Biochemist: This site on the Pseudomonas DUF6794 domain-containing protein is mostly helical, with methionines, leucines and aromatic rings lying beside charged and polar groups. How does a binder cover the greasy parts without stranding the polar ones away from water?

The target is: MQDPAIPDTERWPTTVEAAVEQLLAMLSEESKSTVREMPEEELIHCHYGLGMAIRNEFGLWKGNEKLLKAACPAGGHPDDASMAIIRALWVWLRSKQVIEGVYQTLH

The starting minibinder, 92 residues long, is: MSKVEKLYEKYEKYFIDDVIKITLRNLKNALLDVEEVVDSEDFDEEEFEFESDYFLGSADDFIEYLELEGKEKQVKIIEKFIDLYDEIAERR

In silico complex, binder last:
């Protein structure tokens, strides 16, 4: 009988975009606001917090080589991949804010 | 229900922040993976070493983060997961 507690590895994202989409669904609005408001040079401070959660949630240590390659095409470590994903999340959060501003101006 | 799941259910309420809650769930699952290897009819020592190293490394990283955040109660809870790991590892 299959152990129902065993995670389904097929649910791991295999692209940076999919990883960002999953993070947007999992994170609270407070966490998103914190990331959005961080200066770029402070994103490294997420290494032990959000970065740790990403590395473990998305299977970066457990064989998600597609996501590793997507985040670090030149060859990468889970630490580098998680930071690339955090940067992509950060860009998305700030770009949505800019896009919403432009949209309201045009309408 | 595995003792790992019971430990998780007992203490998950103390991990309120979304990041540490996600991380606790992942740590619980990592320990379940160790337990599955230990309890397997086809015990594989290399698989045990891999899953053990992953769980122990993840637990150590989590403790370091929790200490930086001043979350001493949560550190003690992670130490209970490590104690349970020791119990599981002894029955191999």
């Amino acid at each position: 009988m299959q152990d129902p507690a065993i995670p389904d590895t097929e649910r791991w994202p295999t692209t940076v975009e999919a990883a960002v989409e999953q993070l947007l669904a999992m994170l609270s609005e407070e966490s998103k606001s914190t990331v959005r408001e961080m200066p770029e040079e402070e994103l490294i401070h997420c290494h032990y917090g959000l970065g740790m959660a990403i590395r473990n949630e998305f299977g970066l240590w457990k064989g998600n080589e597609k996501l590793l390659k997507a985040a670090c095409p030149a060859g990468g470590h889970p630490d580098d991949a998680s930071m690339a994903i955090i940067r992509a999340l950060w860009v998305w959060l700030r770009s949505k804010q800019v896009i919403e501003g432009v949209y309201q101006t045009l309408h | 229900m595995s003792k790992v799941e019971k430990l998780y259910e007992k203490y998950e309420k103390y991990f309120i922040d979304d990041v540490i809650k996600i991380t606790l769930r992942n740590l619980k699952n990592a320990l379940l993976d160790v337990e599955e290897v230990v309890d397997s009819e086809d015990f594989d020592e290399e698989e045990f070493e891999f899953e053990s190293d992953y769980f122990l490394g993840s637990a150590d990283d989590f403790i370091e983060y929790l200490e930086l955040e001043g979350k001493e109660k949560q550190v003690k809870i992670i130490e209970k997961f490590i104690d349970l790991y020791d119990e599981i590892a002894e029955r191999r």

Structural biologist: It starts by laying its second and third helices against the site. Whatever I say about structure or binding comes from a computational model, and none of it is measured at the bench. Each edit is made to the parent sequence, meaning the best binder design so far.

Biochemist: On binder helix 2, T23 rests against the target's M52. What is the predicted effect of T23L on binding?

Structural biologist: Improvement. L23 keeps the target's M52 and adds A53, which the binder's I22 now reaches too, although the binder's F62 loses touch with M52. A longer, wholly nonpolar side chain probably suits this methionine and alanine surface better than threonine's hydroxyl. T23L joins the parent sequence.

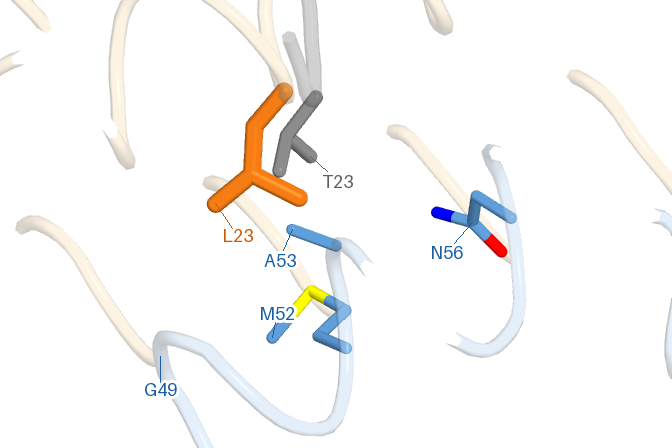
T23L beside target G49, M52, A53 and N56, with the old side chain gray, the new one orange and target residues blue. Each close-up shows one of several predicted models, with close polar atoms joined by dashes; the text counts only contacts that most of the models share.

Biochemist: D18, on helix 2, touches the target's L27 and hydrogen-bonds to S28, its backbone included, and to S31. Can the D18E design out-bind the parent sequence?

Structural biologist: No, it is predicted to fall short. The model cannot place this binder reliably, so there are no new contacts to read. The charge is unchanged, which suggests that the extra methylene carries the carboxylate past its hydrogen-bonding partners.

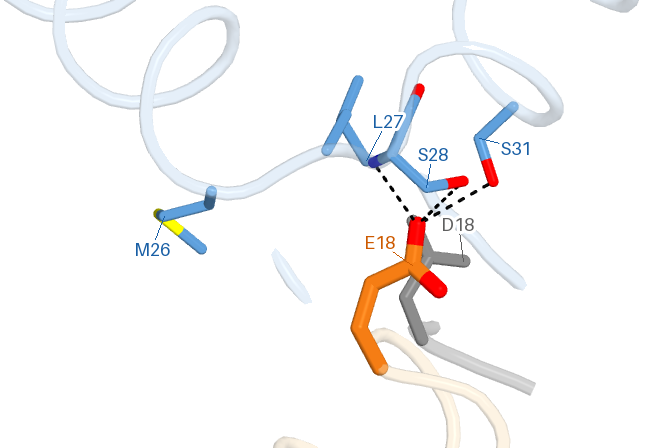
D18E with target M26, L27, S28 and S31.

Biochemist: One turn along, I22 lies against the target's M26 and A53. How does I22A change the expected affinity?

Structural biologist: It probably lowers it a great deal, and no dependable binding arrangement emerges. Alanine's lone methyl presumably cannot fill the nonpolar space that isoleucine occupies between those residues.

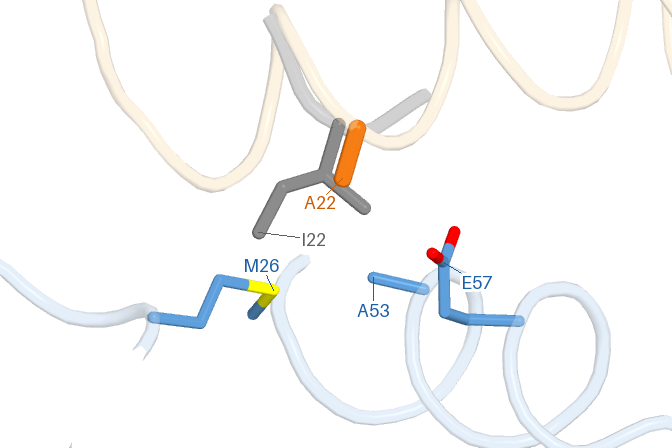
I22A with target M26, A53 and E57.

Biochemist: The binder's N26, also on helix 2, touches the target's N56. What verdict sums up the binding prediction for N26R?

Structural biologist: Decline. The geometry of the complex becomes uncertain. Arginine could in principle pair with the target's nearby E57, but it may simply be too bulky for this spot.

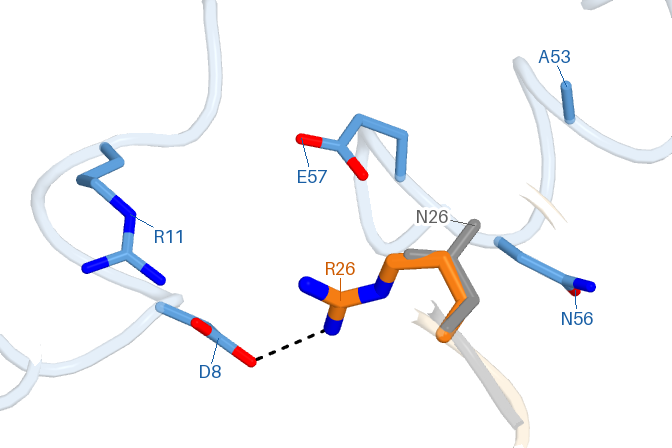
N26R with target D8, R11, A53, N56 and E57.

Biochemist: The binder's L23 covers the target's M52 and A53. Can the L23M design beat the parent sequence?

Structural biologist: No, they are about tied in the model. M23 touches the same residues, so a flexible nonpolar chain of similar size seems to do the same job. Leucine stays.

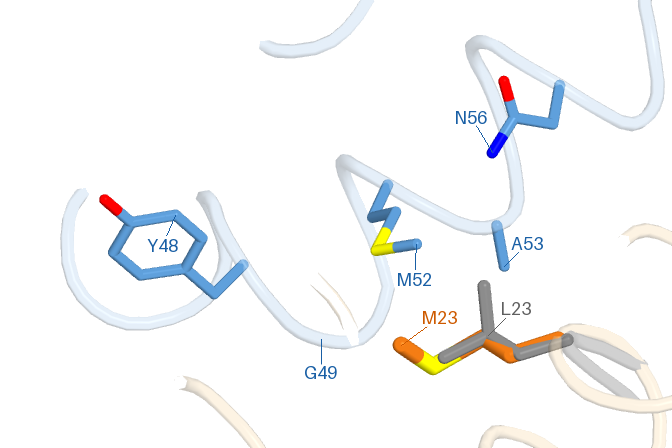
L23M with target Y48, G49, M52, A53 and N56.

Biochemist: Over on binder helix 3, D61 contacts the target's M52. What does D61E do to predicted affinity?

Structural biologist: It probably leaves it unchanged. E61 keeps that contact, reaches the target's Y48 and forms a salt bridge with its R55. The cost of shedding water and ordering a longer side chain may cancel those gains. The edit is not kept.

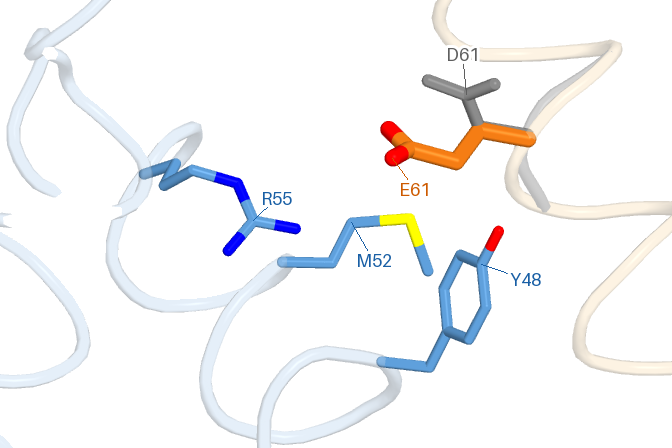
D61E with target Y48, M52 and R55.

Biochemist: Back to the binder's N26, against the target's N56. Give me a verdict on the modelled binding effect of N26A.

Structural biologist: Improvement. A26 still touches the target's N56, though the binder's Y54 loses its hydrogen bond to that residue. Alanine favors a helix and has no amide to bury, and its small size may let the two surfaces sit comfortably together. The parent sequence is now T23L+N26A.

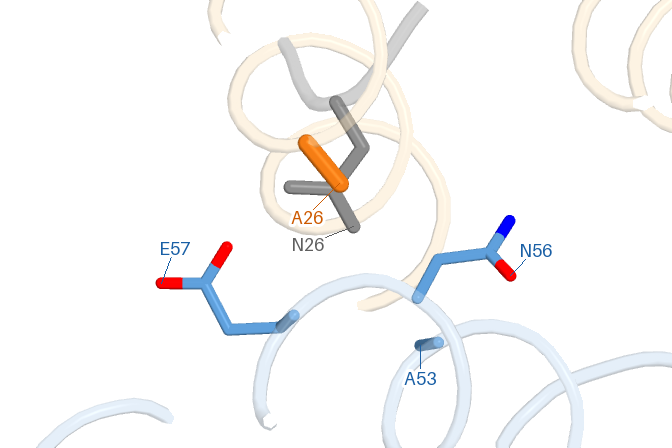
N26A with target A53, N56 and E57.

Biochemist: E51, on helix 3, forms a salt bridge with K62 in a target loop. Can the E51Y design bind more tightly than the parent sequence?

Structural biologist: No, the prediction puts it far behind. Y51 finds no lasting partner on the target. A neutral ring cannot replace a carboxylate opposite lysine, so that charge pair probably helps secure this end of the interface.

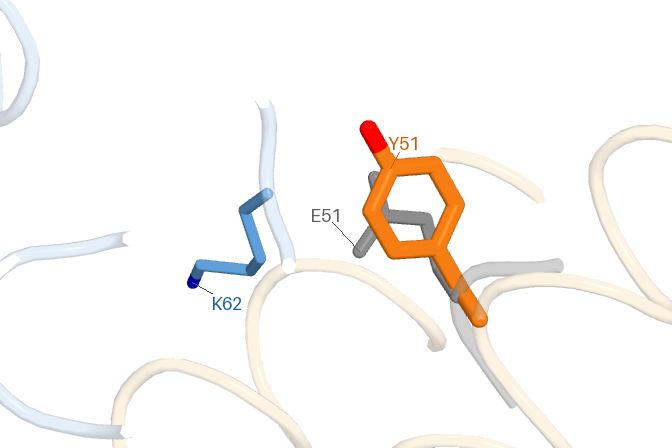
E51Y with target K62.

Biochemist: With alanine at binder position 26, D18 lies against the target's L27 and S28 and still hydrogen-bonds to S28 and S31. How does D18E change computed affinity in this setting?

Structural biologist: It probably lowers it sharply, again without a trustworthy placement of the binder. Losing in both backgrounds supports the idea that these serines need aspartate's shorter reach, since hydrogen bonds are sensitive to distance and angle.

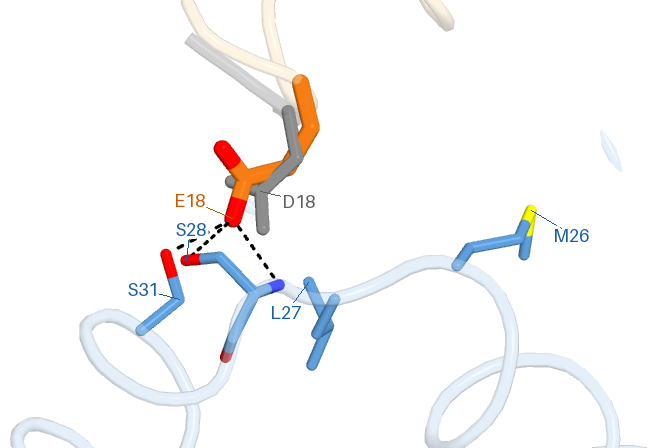
D18E shown against target M26, L27, S28 and S31.

Biochemist: R25, on helix 2, makes a salt bridge with the target's E57 but also sits near its positively charged R11. What binding consequence is predicted for R25N?

Structural biologist: None. N25 hydrogen-bonds to the target's E57, while the binder's L23 gains contact with target N56, and its A26 with target E57. Those contacts, and relief from the nearby like charge, may make up for the lost salt bridge. The parent sequence keeps arginine.

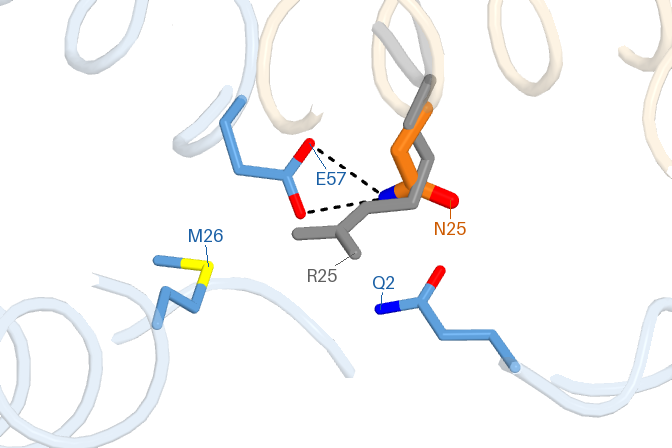
R25N with target Q2, M26 and E57.

Biochemist: L68, on helix 3, leans on the target's Y48. Can the L68E design out-bind the parent sequence?

Structural biologist: Yes, the model says it can. E68 still leans on Y48, so the contacts do not explain the gain. Perhaps glutamate's methylenes preserve the ring contact while its charged tip suits the surrounding water better than leucine does. The parent sequence becomes T23L+N26A+L68E.

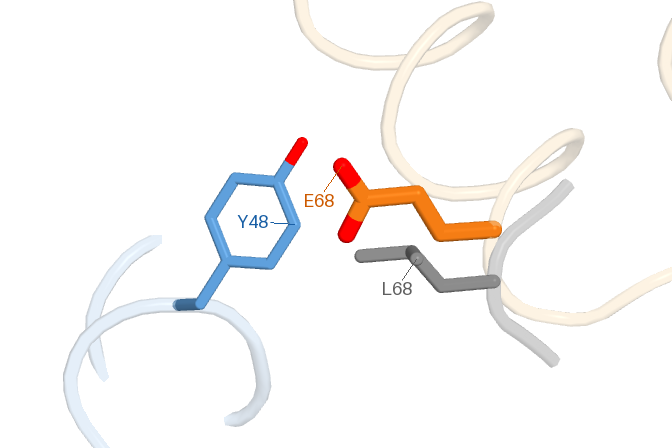
L68E with target Y48.

Biochemist: The binder's A26 touches the target's N56. How does A26L shift the expected affinity?

Structural biologist: It probably lowers it substantially. L26 reaches the target's A53, N56 and E57, and the binder's Y54 regains its hydrogen bond to N56. But binder V19 loses target L50, and binder I22 loses target A53 and E57. Leucine seems to act as a wedge, lifting its neighbors off the surface. That fits alanine also doing better here than asparagine or arginine.

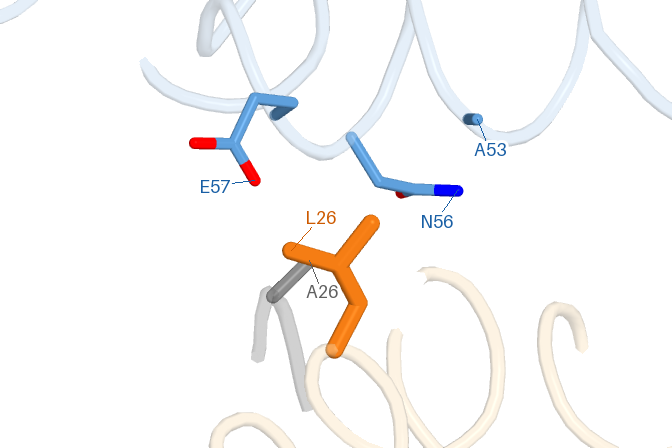
A26L with target A53, N56 and E57.

Biochemist: Y65, on helix 3, spreads across the target's Y48, G49 and M52. What is the binding forecast for Y65G?

Structural biologist: Decline, and a steep one. The model settles on no convincing complex. Glycine removes a broad ring that covers the target, and it also tends to loosen a helix. Either could be responsible.

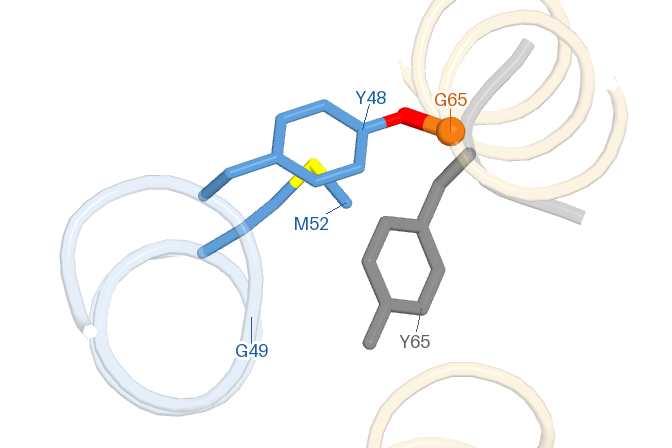
Y65G with target Y48, G49 and M52.

Biochemist: The binder's L23 now touches the target's M52, A53 and N56. Can the L23F design outdo the parent sequence?

Structural biologist: No, it is predicted to fall far short, and its position on the target is unresolved. Leucine and methionine both serve here, so being nonpolar is apparently not enough. The rigid phenyl ring is probably too large for the space.

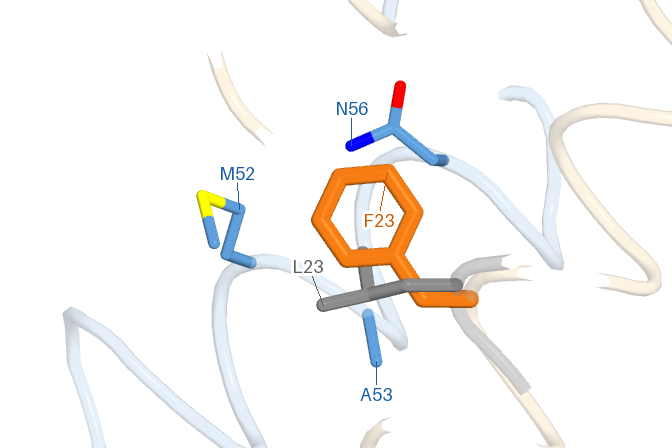
L23F with target M52, A53 and N56.

Biochemist: F50, on binder helix 3, lies against the target's K62. How does F50I change modelled affinity?

Structural biologist: It probably lowers it. I50 makes no persistent contact with the target. An aromatic face can lie along a lysine side chain, and the shorter, branched isoleucine likely cannot reach as far.

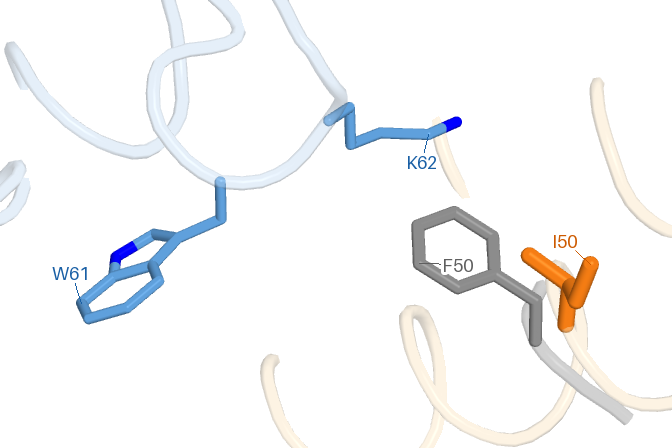
F50I with target W61 and K62.

Biochemist: K28, on binder helix 2, has no consistent contact with the target. Describe the predicted binding consequence of K28W.

Structural biologist: Decline, by a wide margin. W28 has no regular target partner either, and the binder's D18 no longer nestles against the target's S28. That hints at an indirect disturbance, but the contacts do not really account for so large a drop.

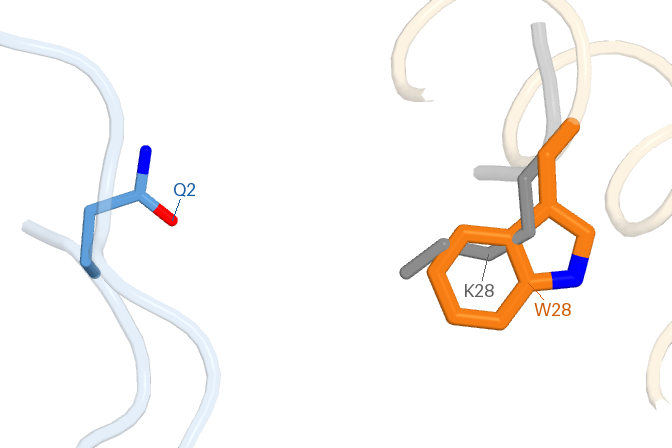
K28W with target Q2.

Biochemist: At that same unengaged lysine, can the K28M design out-bind the parent sequence?

Structural biologist: No, it comes up short in the prediction. M28 also makes no stable target contact, so the interface offers no explanation. Both replacements trade a charge for a hydrophobic group, and lysine may matter to the binder's own surface or charge balance.

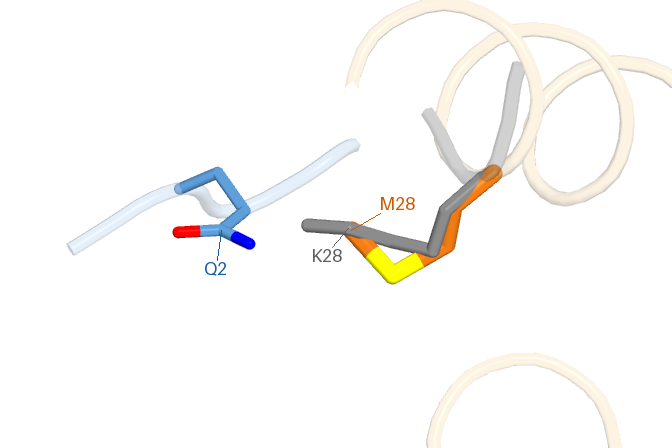
K28M with target Q2.

Biochemist: The binder's R25 lies against the target's E57 and forms a salt bridge with it. What does R25E do to the expected affinity?

Structural biologist: It probably lowers it greatly. E25 puts a negative charge next to the target's E57, likely turning attraction into repulsion. Since neutral asparagine is tolerated, avoiding an acid here seems to matter more than keeping a positive charge.

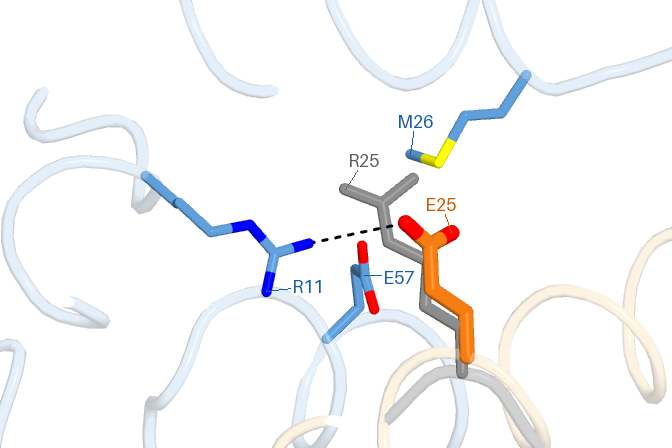
R25E with target R11, M26 and E57.

Biochemist: The binder's I22 sits among the target's M26, A53 and E57. A verdict on the computed effect of I22K on binding?

Structural biologist: Decline, a severe one, with no reliable picture of the complex. Although the target's E57 is close, lysine would probably have to bury its charge against nonpolar neighbors. Together with I22A, this suggests that the position needs both bulk and hydrophobicity.

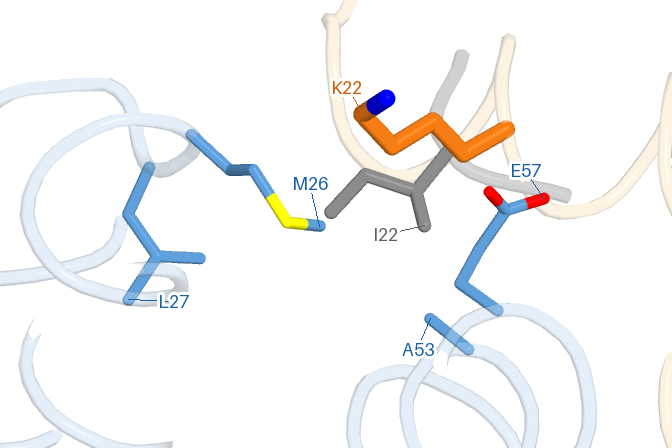
I22K with target M26, L27, A53 and E57.

Biochemist: Which design comes out best overall?

Structural biologist: T23L+N26A+L68E, which is predicted to bind far better than the starting design and has a confidently modelled interface.

Its sequence is: MSKVEKLYEKYEKYFIDDVIKILLRALKNALLDVEEVVDSEDFDEEEFEFESDYFLGSADDFIEYLEEEGKEKQVKIIEKFIDLYDEIAERR

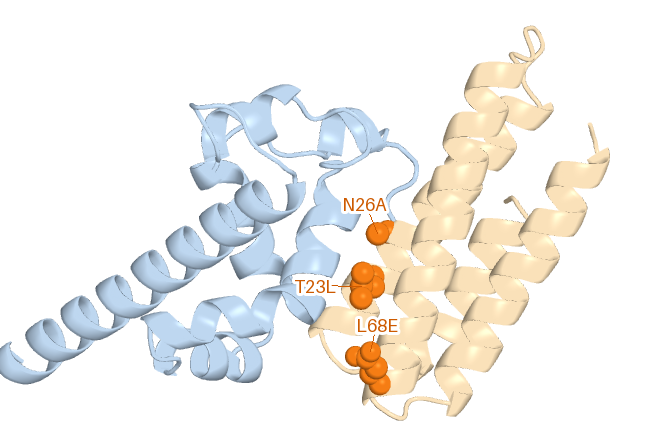
The whole final complex, with the target pale blue, the binder pale orange and the side chains of T23L+N26A+L68E as orange spheres.

Biochemist: So what does this target want from a binder?

Structural biologist: The predictions favor a closely fitted nonpolar face on helix 2. That means isoleucine at binder position 22 against the target's M26 and A53, leucine or methionine at 23 over its M52 and A53, and a small alanine at 26 against its N56. The binder's V19 extends this face over target G49 and L50, though no edit tests it. On helix 3, they favor aromatic rings, with Y65 across the target's Y48, G49 and M52, and F50 beside its K62.

Around that core, they favor a short aspartate at binder position 18 for the target's S28 and S31, glutamate at 51 for its K62, and glutamate over leucine at 68 beside its Y48. Either arginine or asparagine serves at binder position 25, facing the target's E57.

In the binder, they argue against lengthening 18, shrinking or charging 22, putting a ring at 23, placing an acid at 25 or adding bulk at 26. They also disfavor giving up the rings at 50 and 65 or the acid at 51, and making K28 hydrophobic, even though it has no steady partner on the target. Extra contacts alone are a poor guide, because the predicted preference is for side chains that fit without displacing their neighbors.